# Fitting a minibinder to a DUF2922 protein

How can a small protein cover exposed hydrophobic side chains while also satisfying the polar groups and backbone around them? That is the problem at this site on a DUF2922 domain-containing protein from Bacillota, where strands, loops and a helix meet.

Target sequence: MAATLEMVFRNEAGKTSTISLADPKDGLTQAQVQAVMQDIITRNIFHTSNGNLVEFADARVRTSETVSLS

Starting binder, 92 residues: SEAELIALLKRHFETLARLMRKDAGGEIVVAPNDDPIEVSVERIERHPREAVDIAISLQRVIFSLPAPKAAADPDVRESRRLLRRIKVVAAQ

Predicted starting complex, target first:
């Protein structure tokens, strides 16, 4: 089963920007992910064409599964 | 040196930027309607220690060891190698 962590931020224009990372650690909590997202907002190394990342919007893990029929 | 640290950080975040566009199957995807996120080289150069802290924070949520997918993706391997080197150089 494949998993992708999606960290969704709002930028200064109010639009969303997403950092997607494959193979997140098992057993991640919302608190752990939000702490990382807050570091990203606070330290401000990333940007978008519509401004800096300024706010948490969502954090989720998307999973997909390929089932072999053989 | 700080110049060495900055060079490593630039390479590391470039590699991460490619990883951030891939799904769990390793395919590059185009995010619908989101504004693309870019790494600011200028901000890395002005605030290299903050870039180190972000790289360490990101490692806390990804790069589970030893994941088979992580071992197969060359960008994951390069990112882990660069981060180890960054930690050494930053500690000097």
């Amino acid at each position: 089963m494949a998993a992708t962590l999606e960290m969704v931020f709002r930028n200064e224009a109010g639009k969303t920007s997403t950092i997607s990372l494959a193979d997140p650690k098992d057993g991640l909590t919302q608190a752990q992910v939000q702490a990382v997202m807050q570091d990203i907002i606070t330290r401000n190394i990333f940007h978008t064409s519509n401004g800096n990342l300024v706010e948490f919007a969502d954090a989720r893990v998307r999973t997909s599964e390929t089932v072999s029929l053989s | 040196s700080e110049a060495e640290l900055i060079a490593l950080l630039k390479r590391h975040f470039e590699t991460l930027a490619r990883l951030m566009r891939k799904d769990a199957g390793g395919e590059i995807v185009v995010a619908p309607n989101d504004d693309p996120i870019e790494v600011s080289v200028e901000r890395i150069e002005r605030h290299p220690r903050e870039a180190v802290d972000i790289a360490i924070s990101l490692q806390r949520v990804i790069f589970s060891l030893p994941a088979p997918k992580a071992a197969a993706d060359p960008d994951v391997r390069e990112s882990r190698r660069l981060l180890r080197r960054i930690k050494v150089v930053a500690a000097q």

All structures and outcomes here are computed rather than measured, so read every effect on binding as a prediction. Each candidate makes one change to the working design, the best so far. Residues belong to the binder unless marked as the target's.

## 1. Ile44 to Val

Ile44, in helix 2, only grazes target Ile45. What happens with valine?

Prediction: The change is neutral in the model and is not kept. Valine grazes the same residue, so the missing carbon probably contributes little.

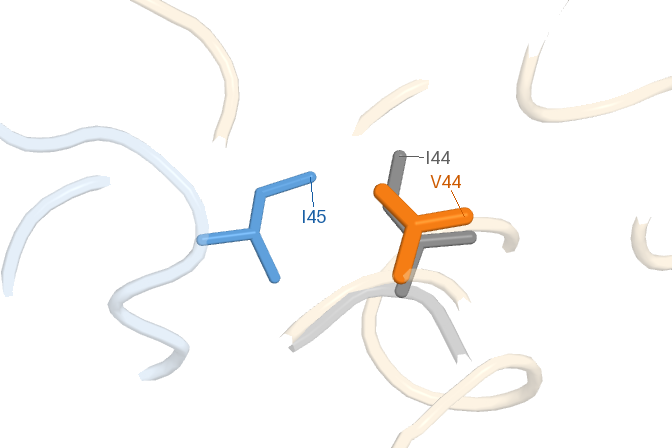
Ile44 to Val beside target Ile45, with the old side chain gray, the new one orange and the target blue. Each close-up shows one of several predicted models, with close polar atoms joined by dashes; the discussion ignores those that don't recur across predictions.

## 2. Glu38 to Met

Loop residue Glu38 hydrogen-bonds through its backbone to target His47. How does methionine fare?

Prediction: This candidate ranks far lower and is dropped. No reliable pose emerges, so contacts cannot explain the result.

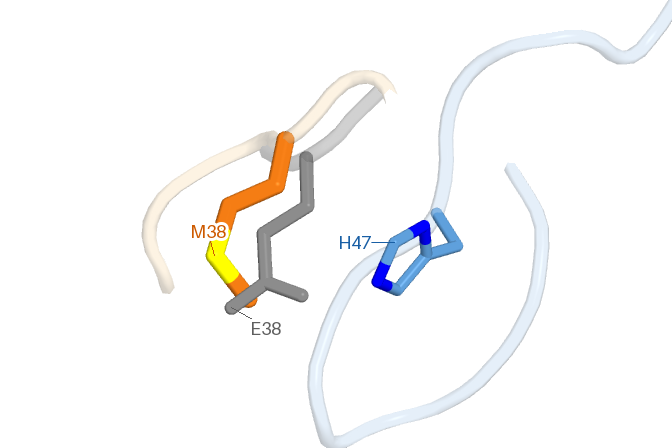
Glu38 to Met, with target His47.

## 3. Ile54 to Ala

Ile54, in helix 3, rests against target Arg43 and Ile45. What does shortening it to alanine do?

Prediction: The modelled interface improves greatly, and this becomes the working design. Alanine keeps both partners while the pose shifts. Phe13 reaches target Ile45, Met20 pairs backbones with target Ser20, and Ser57 hydrogen-bonds to target Arg43, although Ile37 loses some packing. The smaller side chain may let the binder settle more comfortably.

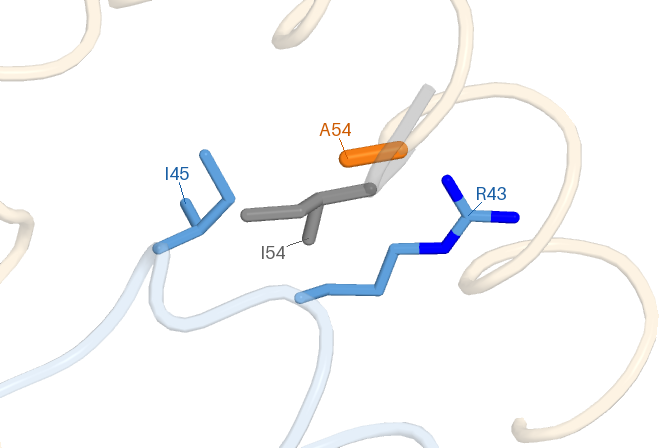
Ile54 to Ala near target Arg43 and Ile45, with the old binder overlaid on the new pose.

## 4. Phe13 to Tyr

Phe13, in helix 1, lies against target Ile45 and Phe46. What follows from adding tyrosine's hydroxyl?

Prediction: The candidate is a poorer predicted binder, so phenylalanine stays. Tyrosine meets the same residues, but Ala54, Ser57 and Leu58 lose contacts. The hydroxyl may fit this hydrophobic patch badly, disturbing helix 3.

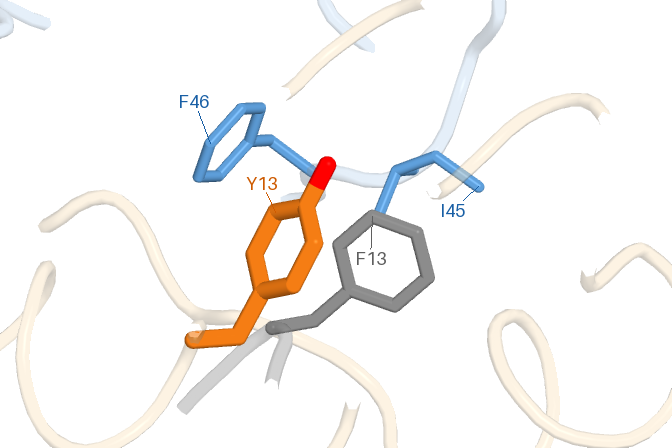
Phe13 to Tyr, with target Ile45 and Phe46.

## 5. Val29 to Glu

Loop residue Val29 brushes target Ser20. Does glutamate's charge matter here?

Prediction: The ranking hardly moves, and valine stays. Glutamate finds no lasting target contact, so its charge probably remains in water.

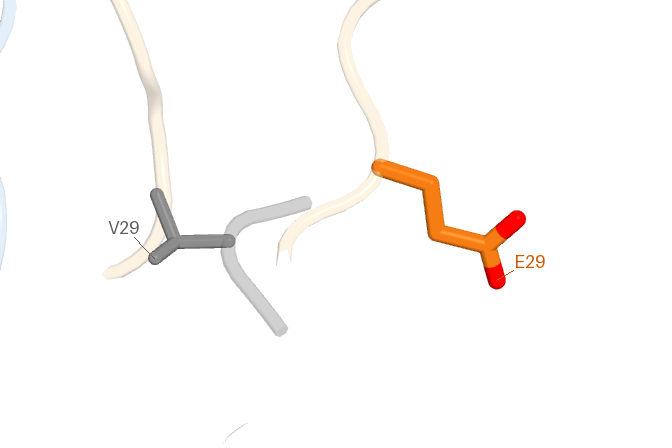
Val29 to Glu, with the old binder overlaid on the new pose.

## 6. Leu65 to Tyr

Leu65, in helix 3, sits among target Leu5, Met7, Leu21, Leu28 and Val36 and pairs backbones with target Lys25. How does tyrosine compare?

Prediction: It is far inferior by the score and is discarded. Tyrosine holds no stable contact with the target, suggesting that its rigid, polar-tipped ring cannot enter the hydrophobic pocket.

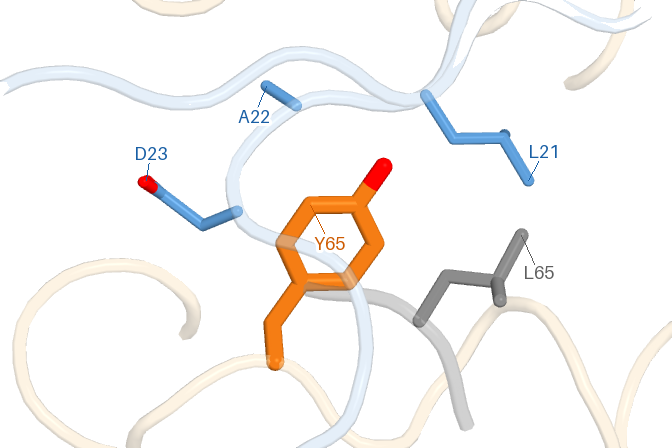
Leu65 to Tyr near target Leu21, Ala22 and Asp23, with the old binder overlaid on the new pose.

## 7. Ile44 to Trp

Ile44 still just reaches target Ile45. What does the much larger tryptophan do?

Prediction: The candidate ranks lower, and isoleucine remains. Tryptophan does pack against target Ile45, but Phe13 loses target Phe46 and Leu58 loses target Asp39. Its bulk may displace more useful contacts.

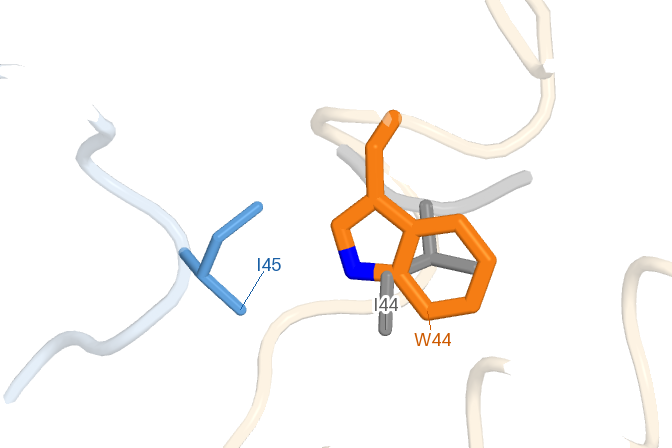
Ile44 to Trp, with target Ile45.

## 8. Asp34 to Gly

Loop residue Asp34 hydrogen-bonds to Thr16 and Thr18 on a target strand and touches Ser17 between them. What if glycine replaces it?

Prediction: The modelled interface deteriorates sharply, so aspartate stays. Glycine only skims target Thr16, and the pose shifts. New hydrogen bonds from Asp35 do not compensate. The carboxylate probably anchors the loop, and glycine's flexibility may add to the cost.

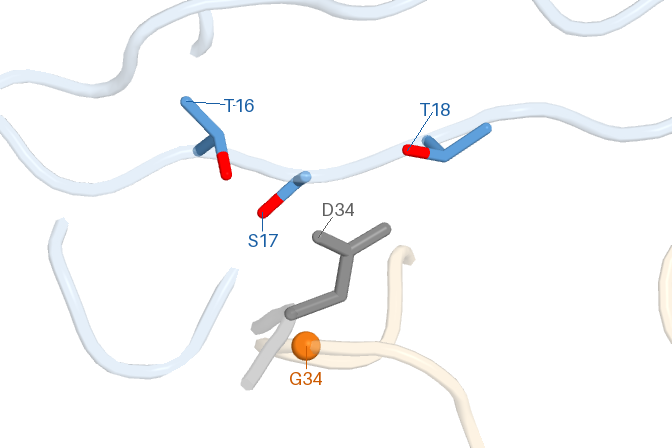
Asp34 to Gly, with target Thr16, Ser17 and Thr18.

## 9. Ile37 to Val

In the same loop, Ile37 contacts target Ile19 and Phe46. What comes of trimming it to valine?

Prediction: The two designs rank about equally, and the working design stands. Valine loses target Ile19 but keeps target Phe46, which may be enough hydrophobic contact here.

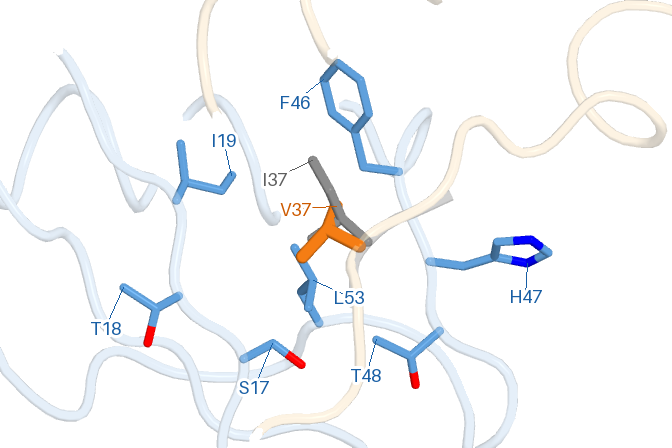
Ile37 to Val, with nearby target residues including Ile19, Phe46 and Leu53.

## 10. Pro66 to Leu

Pro66, just past helix 3, lightly touches target Ala22 through Lys25. What is the effect of leucine?

Prediction: This is a better predicted binder, and Leu66 joins Ala54 in the working design. Leucine packs against target Leu21, while Arg21 and Lys22 gain backbone hydrogen bonds to that target strand. Added hydrophobic contact and release from proline's rigidity may both help.

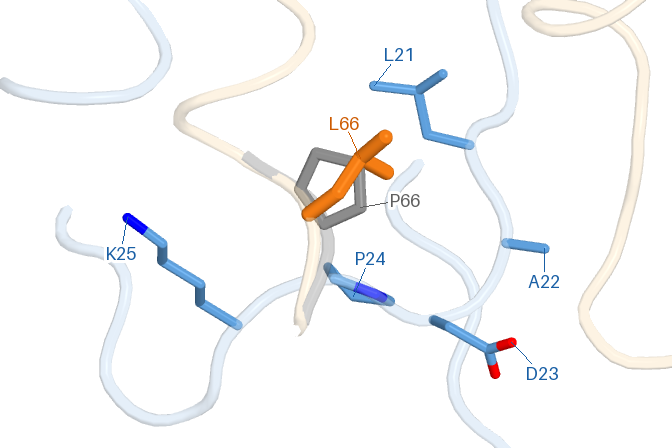
Pro66 to Leu, with target Leu21 through Lys25.

## 11. Ser40 to Asn

Loop residue Ser40 hydrogen-bonds to target His47 and the backbone of target Ile45. How does the longer asparagine do?

Prediction: The change is predicted to be neutral, and serine stays. Asparagine keeps both partners and reaches the backbone of target Asn44, but backbone bonds elsewhere disappear, perhaps cancelling the gain.

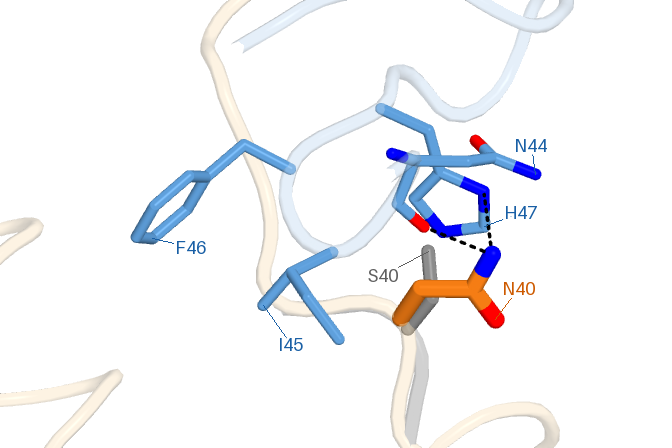
Ser40 to Asn, with target Asn44 through His47.

## 12. Arg21 to Lys

Arg21, ending helix 1, pairs backbones with target Ser20. Does lysine make a difference?

Prediction: The candidate is about level by the score and is set aside. Lysine keeps the charge but only brushes target Ser20, suggesting that this particular bond is dispensable.

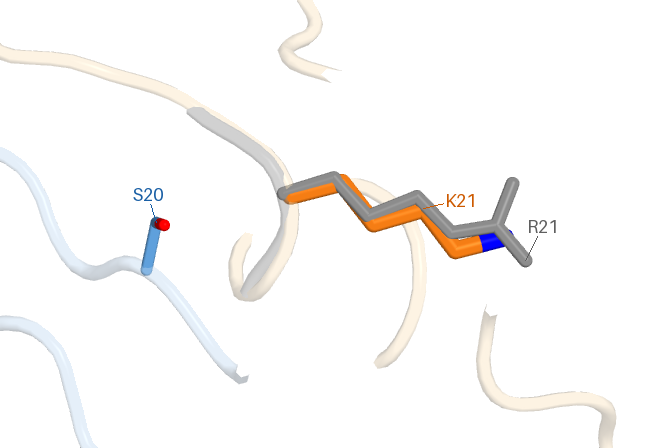
Arg21 to Lys, with target Ser20.

## 13. Pro36 to Met

Loop residue Pro36 makes glancing contact with target Ser17, His47 and Thr48. What does flexible methionine bring?

Prediction: Predicted binding is essentially unchanged, so proline remains. Methionine merely skims target His47 and Thr48, apparently finding no pocket to fill.

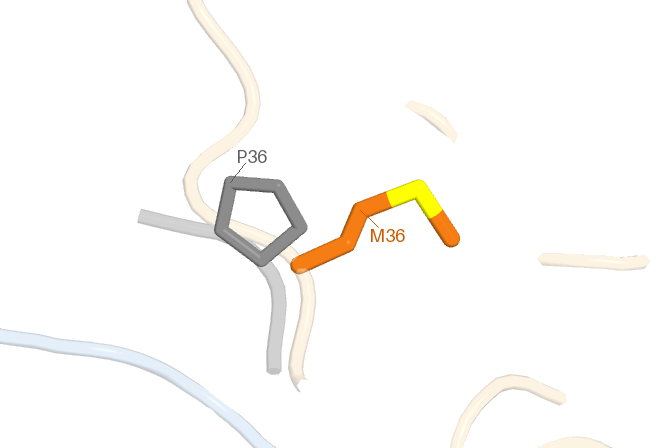
Close-up of Pro36 to Met.

## 14. Ala24 to Leu

Loop residue Ala24 touches target Ala2 and Ala3, and its backbone hydrogen-bonds to target Thr4. How does bulkier leucine rank?

Prediction: It ranks about the same and is not adopted. Leucine trades target Ala3 for target Ser64. Binder Asp23 gains a salt bridge to target Arg62 while Asp34 loses target Thr16, so the effects may offset.

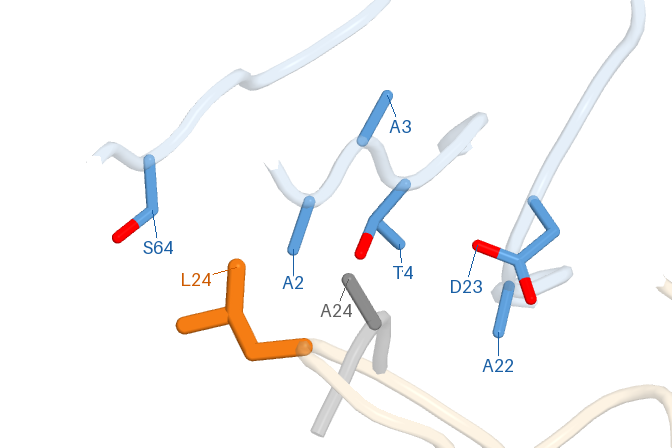
Ala24 to Leu, with target residues including Ala2, Ala3, Thr4 and Ser64.

## 15. Phe13 to Val

Phe13 covers target Ile45 and Phe46. What happens when valine replaces its ring?

Prediction: The change is predicted to be deleterious and is dropped. Valine touches both residues, but Ile37, Ala54 and Leu58 lose packing. Together with the tyrosine result, this suggests a need for a large, wholly nonpolar side chain.

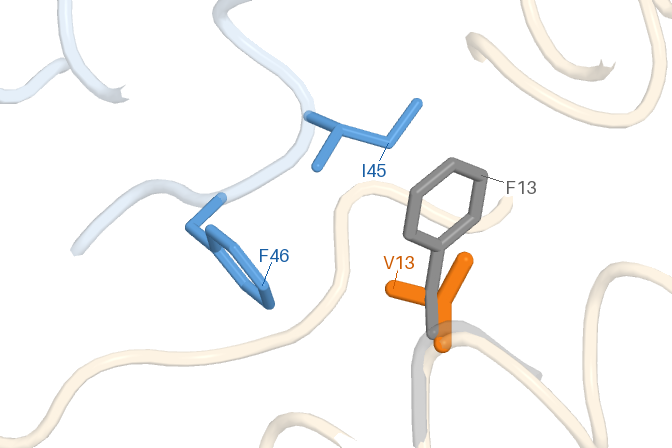
Phe13 to Val, with target Ile45 and Phe46.

## 16. Asp23 to Gly

The binder's Asp23, in a loop, scarcely meets target Thr4 and Ala22. What does removing its side chain do?

Prediction: The rank holds roughly steady, and aspartate is retained. Glycine makes the same faint contacts, so the carboxylate probably adds little. Arg21 and Lys22 lose backbone bonds to target Ser20 at no evident cost.

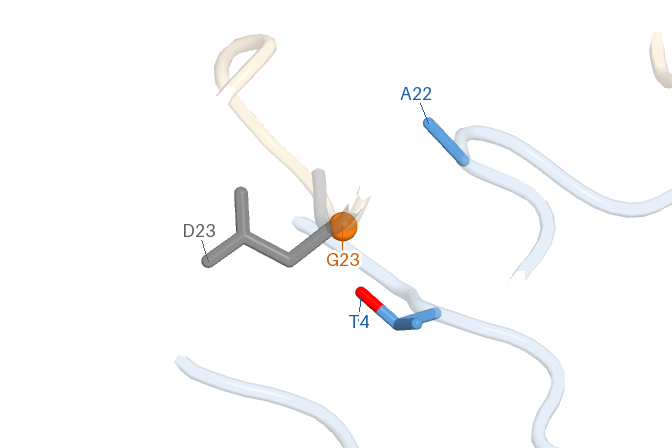
Asp23 to Gly, with target Thr4 and Ala22.

## What this target wants

The best design carries Ile54 to Ala and Pro66 to Leu. It ranks far higher than the start, and its interface is confidently predicted.

Final sequence: SEAELIALLKRHFETLARLMRKDAGGEIVVAPNDDPIEVSVERIERHPREAVDAAISLQRVIFSLLAPKAAADPDVRESRRLLRRIKVVAAQ

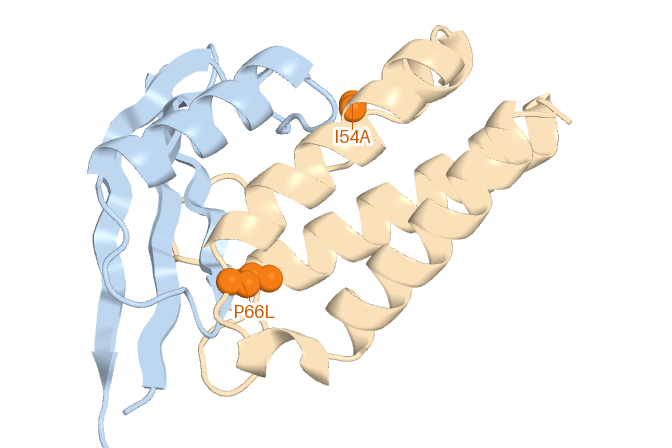
The final complex, with the target pale blue, the binder pale orange and the changed side chains, Ala54 and Leu66, as orange spheres.

The predictions favor nonpolar side chains sized to their sites: Leu65 in the hydrophobic pocket, Leu66 against target Leu21, Phe13 over target Ile45 and Phe46, and small Ala54 beside target Arg43 and Ile45. They also favor Asp34, accepting hydrogen bonds from the target's threonines, and Glu38 over methionine, for reasons the contacts leave open.

Positions 21, 23, 24, 29, 36, 37 and 40 tolerate the changes tried without clear gain, as position 44 tolerates valine. The models argue against tyrosine or valine at 13 and tryptophan at 44, and most strongly against glycine at 34, methionine at 38, the bulk of isoleucine at 54 and tyrosine at 65.